Design review of an antibody Fv against ferredoxin III

The target was ferredoxin III from Pseudomonadota, a member of a family of small iron-sulfur electron carriers. Its site consisted mainly of strands and loops, mixing aliphatic side chains with acidic residues and arginines.

Target sequence: MQTQTRDGRAWTPDYLLAIDARVCIGCGRCYKVCGRGVMTLMGVTDEDELVDPDEDDIERKVMALVDAGACIGCGACARVCPTNCQRHGAA

Starting Fv: VH: EVQLVESGGGLVQPGGSLRLSCAASGFTLSYNVIHWVRQAPGKGLEWVAYINPYSGSTDYADSVKGRFTISADTSKNTAYLQMNSLRAEDTAVYYCARLHPLAQYVNTGALGYWGQGTLVTVSS VL: DIQMTQSPSSLSASVGDRVTITCRASQDIDYYLAWYQQKPGKAPKLLIYSADYLKSGVPSRFSGSGSGTDFTLTISSLQPEDFATYYCQQYISLPLTFGQGTKVEIK

This is the structural model for those sequences.
Amino acid sequence: MQTQTRDGRAWTPDYLLAIDARVCIGCGRCYKVCGRGVMTLMGVTDEDELVDPDEDDIERKVMALVDAGACIGCGACARVCPTNCQRHGAA
Amino acid sequence: EVQLVESGGGLVQPGGSLRLSCAASGFTLSYNVIHWVRQAPGKGLEWVAYINPYSGSTDYADSVKGRFTISADTSKNTAYLQMNSLRAEDTAVYYCARLHPLAQYVNTGALGYWGQGTLVTVSS
Amino acid sequence: DIQMTQSPSSLSASVGDRVTITCRASQDIDYYLAWYQQKPGKAPKLLIYSADYLKSGVPSRFSGSGSGTDFTLTISSLQPEDFATYYCQQYISLPLTFGQGTKVEIK
């Protein structure tokens, strides 16, 4: 799918497709720049379950892709990700 | 312990309707994409539909589009598959399944947890 | 739609044998590939996700490899409980599609 800049130049959205939870460090930068609720912070248990990040028995925190359909493909999350754990592409 | 339990299968005539339930325990449905997969007797696996209870996003296989409706009631921790205008080729064991948390791609993924299935038979 | 083709459709093997099953995708699926084991009357059970990552609790005799279009499931030393049907599944796009299955039988 294509869209345009304000002055009509062609622009192709680069949608967030996946976050590699094995590589993600849960820093939240992608969440802060997105603002659309595409991803959220979650806790990971020792049984590889995603739980509320406030739960007592989490091993670590990751960003989880929860609303891929809210993504407009702006690419901001990729630009701020410190571990390159994200995959982007066409819808 | 993560569990999914399907119910609502049975014998129905062509053109009839059934509603399948997928009751989840050991995890919160709200954060977990649920897929339905079916298996005709002696055959392989065929994807049917998904729901993302967080966003409300759904999609369906072409073979069931317009006839099946997937939904979720997060207060009951249960997903549903409403099957209308049933046909003989819909005869199968229906499984609900949850994505493996570390194997998600958009609203798809590896199916880490499966129910035991419920049999739907569509026959005159 | 992405077609998944497994080979062989069936095989016979003895306990202790090394078993190899292949799966080919009709187009590039990167590493978004899962393997399942299914015994008669039971639901499929996830063995491997992301082509080569073992699900927690799955015995280390199972391994996966490959990327792109060609993938392999290997059982290094077949055990009595491994006689089952195995399926591959791509998850890069909808509809999710599965291979036709490989039945592993006792020799």

HC and LC denote the binder's heavy and light chains, each numbered sequentially. At the start, HC CDR3 lay against target Leu17, Ala18, Ala21 and Asp48 to Leu50, while HC CDR2 met target Val66 and Asp67, and the LC reached target Arg22 and Arg87. All structures and outcomes were computed, and binding was never measured. Each variant was built on and compared with the baseline, meaning the best design up to that point.

1. HC Tyr54Lys left predicted binding essentially unchanged and was not kept. The CDR2 tyrosine had rested against target Val66 and Asp67, whereas lysine touched only Asp67. The ring appeared dispensable, and placing a positive charge beside the aspartate brought no evident gain.

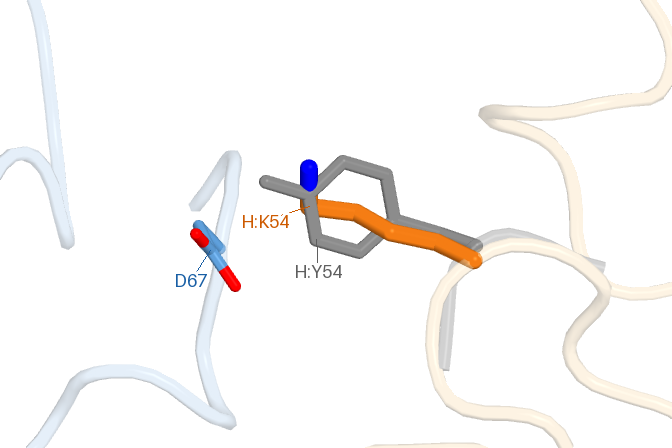
HC Tyr54Lys beside target Asp67, with the old binder laid onto the new pose, the old side chain gray, the new one orange and target residues blue. These views use one predicted model apiece and draw its polar contacts as dashes; the description keeps to bonds found in a majority of the models.

2. HC Tyr54Lys with HC Tyr105Arg was expected to enhance affinity, and the pair entered the baseline. HC Lys54 now hydrogen-bonded to the backbone of target Val66. In CDR3, HC Arg105 kept the tyrosine's packing against target Leu17 and Ala18, presumably through its aliphatic stem, but no longer touched target Arg87. Since the lysine alone had been neutral, the gain pointed to the arginine, by itself or in cooperation with it.

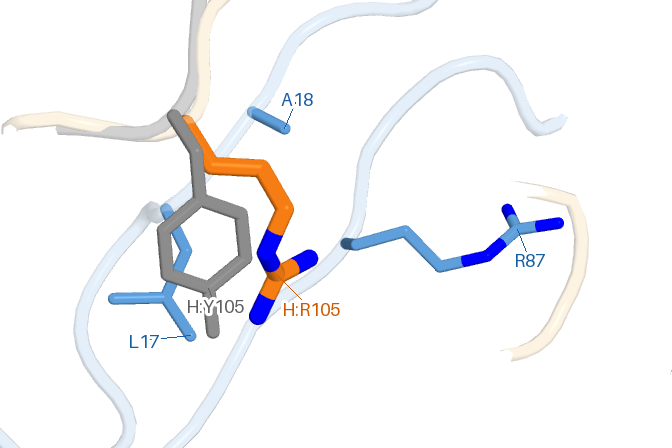
HC Tyr105Arg with target Leu17, Ala18 and Arg87.

3. LC Tyr31Phe was predicted to be harmless but no better, so the baseline stood. This CDR1 ring lost its hydrogen bond to target Asp20, stayed against Asp20 and Arg22, and also reached Arg87. The hydroxyl seemed to add little.

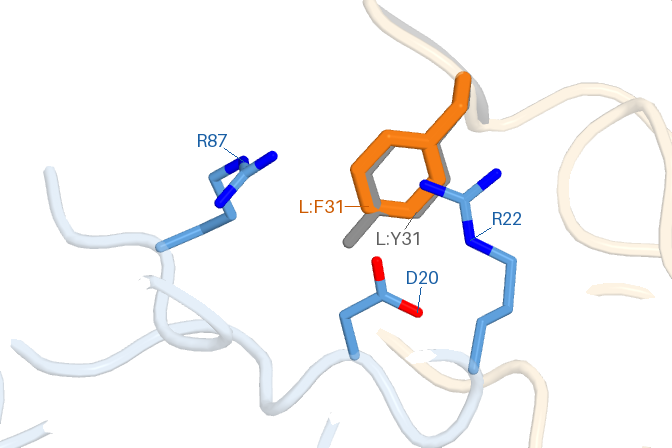
LC Tyr31Phe with target Asp20, Arg22 and Arg87.

4. With HC Leu102Ser, the modelled interface deteriorated sharply. The CDR3 leucine had nestled among target Ala21, Val44, Asp48 and Leu50. Serine instead made a backbone-to-backbone hydrogen bond with target Ile19, and the Fv sat differently. A small polar side chain probably could not cover this largely hydrophobic patch.

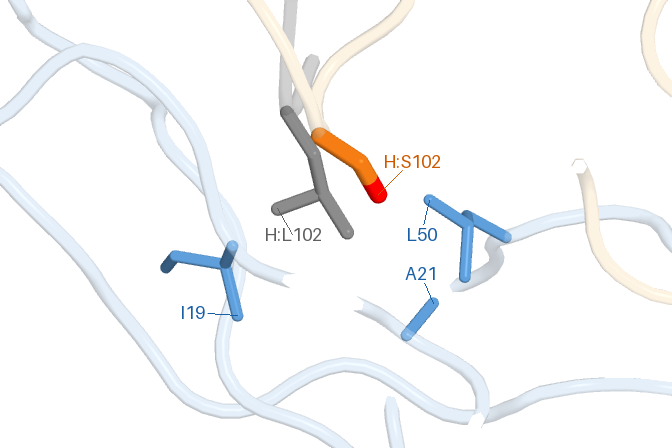
HC Leu102Ser with target Ile19, Ala21 and Leu50, the old binder laid onto the new pose.

5. HC Arg105Trp with LC Ser56Asn was far inferior by the score. Tryptophan lay against target Ala18 and Arg87, giving up Leu17. In LC CDR2, asparagine preserved the hydrogen bond to the backbone of target Asp46, but its own backbone no longer bonded to target Asp48. The bond from HC Lys54 to target Val66 also disappeared. Neither change could be blamed separately.

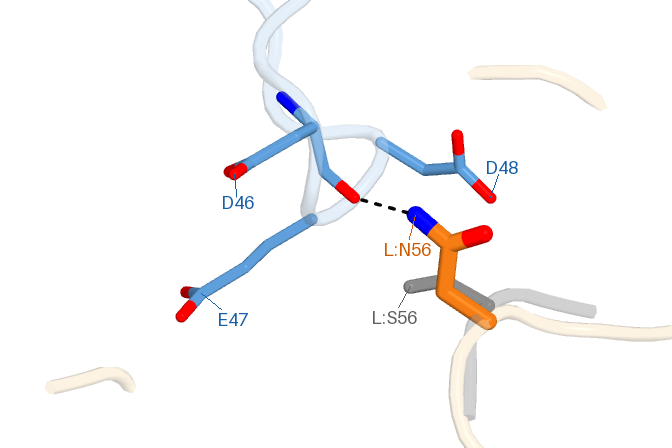
LC Ser56Asn with target Asp46, Glu47 and Asp48.

6. HC Pro101Val greatly reduced predicted binding. Valine touched target Glu49 and Leu50 as proline had, but neighbouring HC Leu102 lost contact with target Leu50. Proline's restricted backbone may have held CDR3 in a shape that seated the leucine.

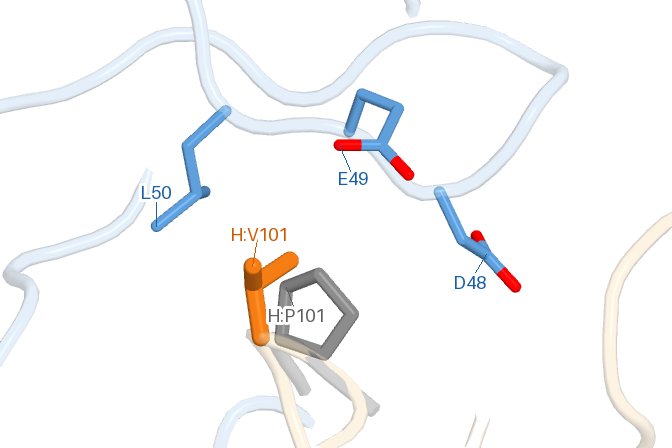
HC Pro101Val with target Asp48, Glu49 and Leu50.

7. Together, HC Arg98Tyr and HC Tyr113Phe were predicted to be harmful. Both CDR3 residues had engaged target Glu49, the arginine by a salt bridge and the tyrosine by a hydrogen bond. Neither replacement held a consistent contact, and the pose shifted. Leaving the carboxylate without these partners was the likely cost, though each change's share was unresolved.

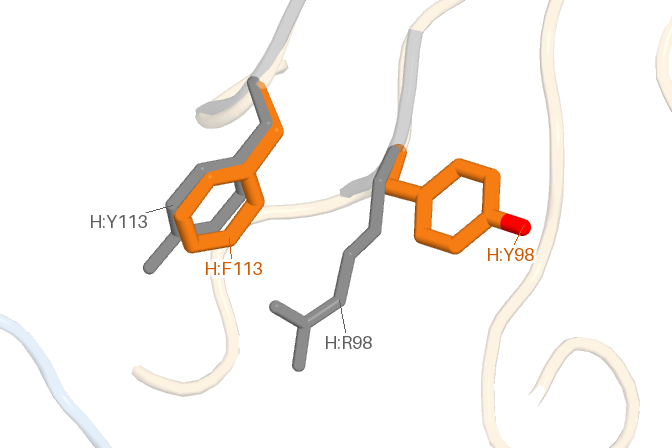
HC Arg98Tyr and HC Tyr113Phe, with the old binder laid onto the new pose.

8. HC Lys54Ser with HC Arg105Phe was expected to reduce affinity. Serine only grazed target Val66, perhaps being too short to reproduce lysine's hydrogen bond, while phenylalanine kept the packing on target Leu17 and Ala18. Elsewhere, HC Val106 parted from target Ala68, and LC Tyr31 and Ser50 lost interactions with target Arg22. Either change could have been responsible.

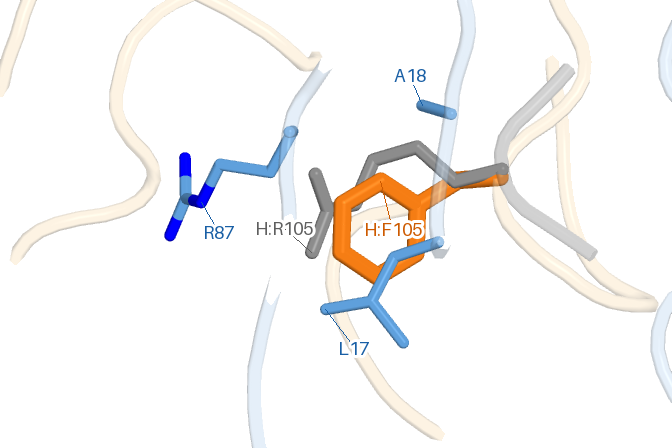
HC Arg105Phe with target Leu17, Ala18 and Arg87.

9. The modelled interface deteriorated greatly with HC Thr108Gly. Neither residue made lasting contact with the target, yet HC Leu102 came away from target Val44 and Leu50, and the HC CDR2 contacts around target Val66 rearranged. Glycine's flexibility may have loosened CDR3.

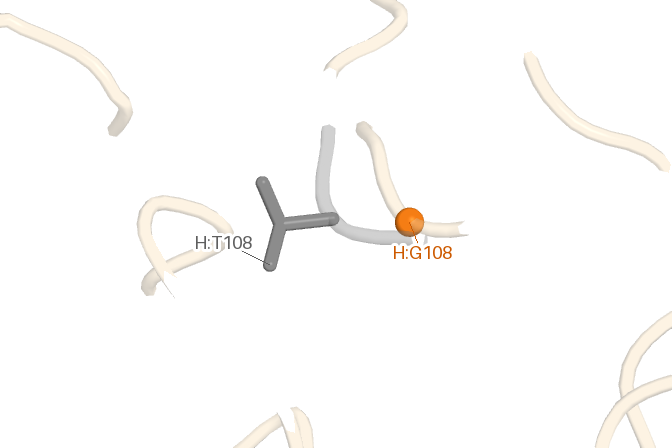
HC Thr108Gly, with no target residue near enough to draw.

10. HC Lys54Leu with LC Tyr49Lys was inferior by the score. The new LC framework lysine formed a salt bridge with target Asp48, which tyrosine had only brushed. However, leucine could not replace the side-chain hydrogen bond to target Val66, and HC Val106 lost its backbone bond and packing with target Leu17. The losses apparently outweighed the new charge pair, although the changes were not tested apart.

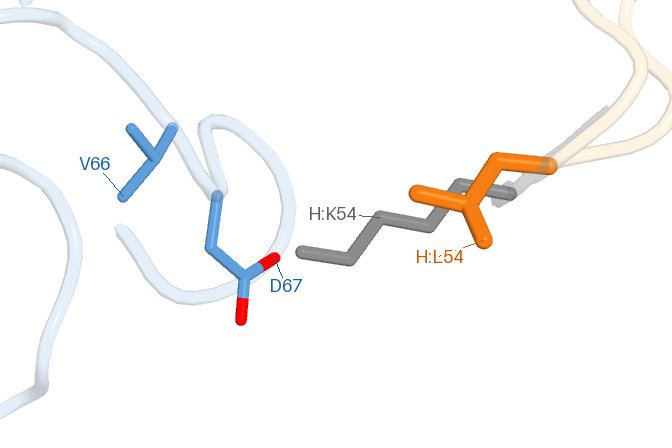
HC Lys54Leu with target Val66 and Asp67.

11. Predicted binding was about the same after HC Asn107Glu, which was not carried forward. Neither side chain settled against the target, consistent with a CDR3 position that tolerated a negative charge.

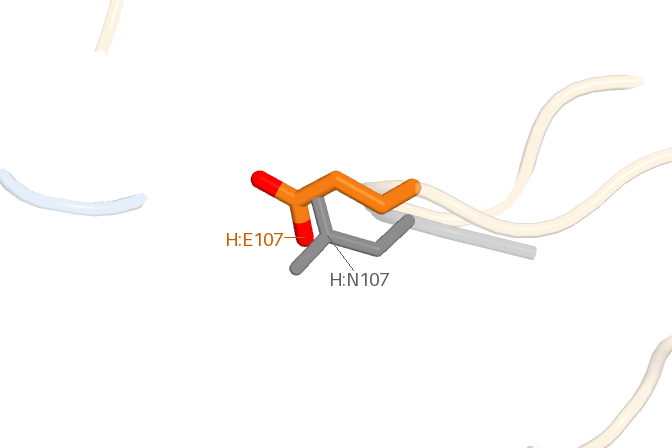
HC Asn107Glu, with no target residue near enough to draw.

12. Combining HC Pro101Val and LC Tyr31Val was predicted to be very harmful. Proline had touched target Glu49 and Leu50, and tyrosine target Asp20 and Arg22. The variant could not be placed reliably, so its contacts offered no explanation. The HC change had already been damaging alone, leaving the LC change's part uncertain.

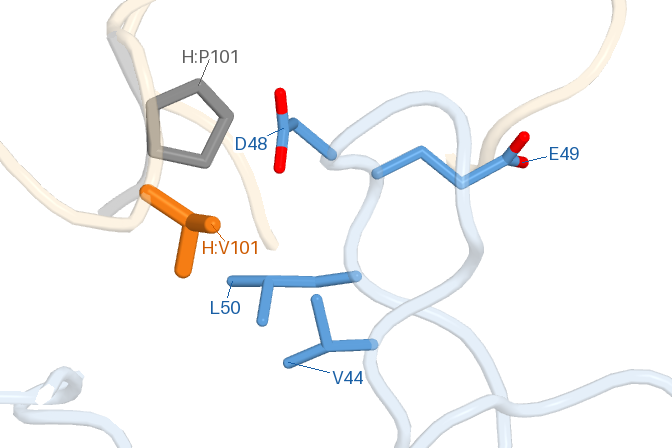
HC Pro101Val with target Val44, Asp48, Glu49 and Leu50.

13. LC Tyr31Gly reduced predicted binding. Glycine kept none of the tyrosine's contacts with target Asp20 and Arg22, and LC Ser50 also lost its hold on that arginine. Given that phenylalanine had been tolerated, the ring seemed to be the useful part.

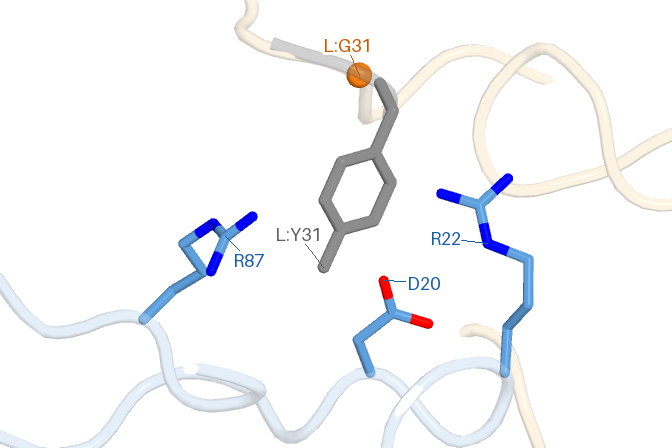
LC Tyr31Gly with target Asp20, Arg22 and Arg87.

14. With LC Tyr32Phe, the modelled interface improved, and this variant became the baseline. The CDR1 ring stayed on target Ala18 and gained packing against target Arg87, as did LC Asp30 and Tyr31, although the latter lost its hydrogen bond to target Asp20. Removing the hydroxyl may have let the loop settle closer along the arginine.

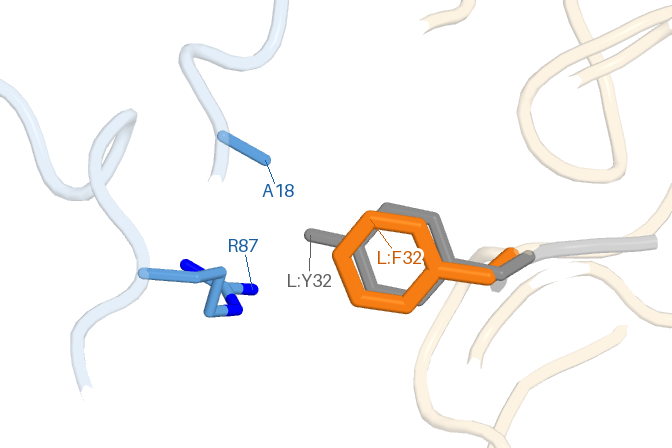
LC Tyr32Phe with target Ala18 and Arg87.

15. LC Tyr31Lys was expected to reduce affinity severely. Tyrosine had lain against target Asp20, Arg22 and Arg87, whereas lysine put a positive charge close to Arg22. LC Ser50 lost its contacts with that arginine, and HC Arg105 left target Ala18. Repulsion probably compounded the loss of the ring.

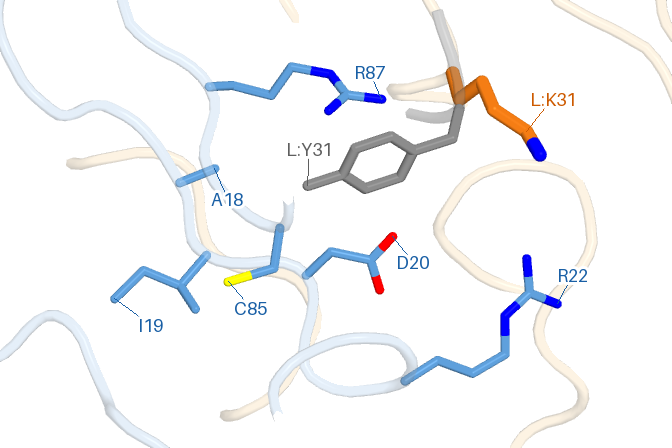
LC Tyr31Lys with target residues including Asp20, Arg22 and Arg87.

16. HC Asn107Asp with LC Asp52Lys was predicted to be helpful, and both were kept. Neither new residue engaged the target consistently, and the LC CDR2 change removed a salt bridge to target Arg22. Instead, LC Tyr49 hydrogen-bonded to that arginine, and LC Tyr53 gained packing and a hydrogen bond with target Asp20. LC Tyr31 withdrew from both target residues, and HC His100 lost its bond to target Asp48. The benefit seemed indirect and could not be assigned to either change.

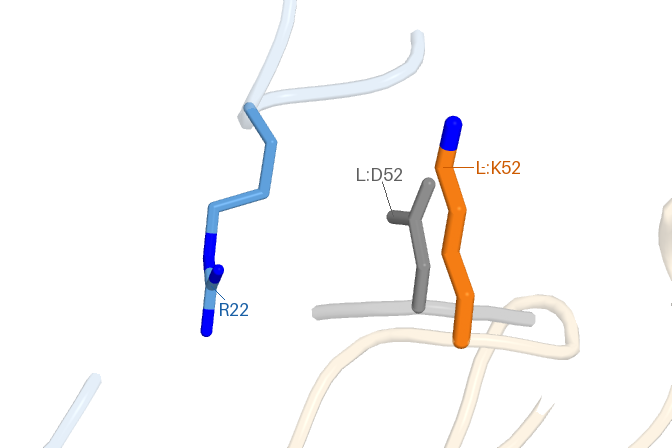
LC Asp52Lys with target Arg22.

The best design was variant 16, carrying HC Tyr54Lys, Tyr105Arg and Asn107Asp with LC Tyr32Phe and Asp52Lys. Its predicted binding was greatly improved over the start, and its interface was modelled with confidence.

Final Fv: VH: EVQLVESGGGLVQPGGSLRLSCAASGFTLSYNVIHWVRQAPGKGLEWVAYINPKSGSTDYADSVKGRFTISADTSKNTAYLQMNSLRAEDTAVYYCARLHPLAQRVDTGALGYWGQGTLVTVSS VL: DIQMTQSPSSLSASVGDRVTITCRASQDIDYFLAWYQQKPGKAPKLLIYSAKYLKSGVPSRFSGSGSGTDFTLTISSLQPEDFATYYCQQYISLPLTFGQGTKVEIK

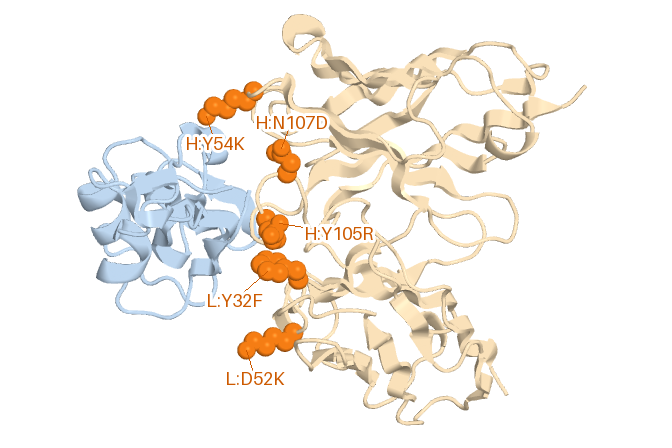
The final complex, with the target pale blue, the binder pale orange and side chains that differ from the start as orange spheres.

Against this target, the predictions favored an interface centred on HC CDR3: hydrophobic Leu102 on target Ala21, Val44 and Leu50, with HC Pro101 and Thr108 apparently supporting the loop. HC Arg98 and Tyr113 supplied a positive charge and a hydroxyl for target Glu49, and HC Val106 paired with the backbone of target Leu17. HC Lys54 with Arg105 was the preferred combination for bonding to target Val66 and covering Leu17 and Ala18.

On the LC, the predictions favored an aromatic ring at 31 and phenylalanine at 32, joining Asp30 around target Arg87. LC Tyr49 and Tyr53 provided hydrogen bonds to target Arg22 and Asp20 once HC Asp107 and LC Lys52 were both present. The models argued against a small polar residue at HC 102, valine at HC 101, glycine at HC 108, removing the partners of target Glu49, or replacing the LC 31 ring, especially with a positive charge beside target Arg22.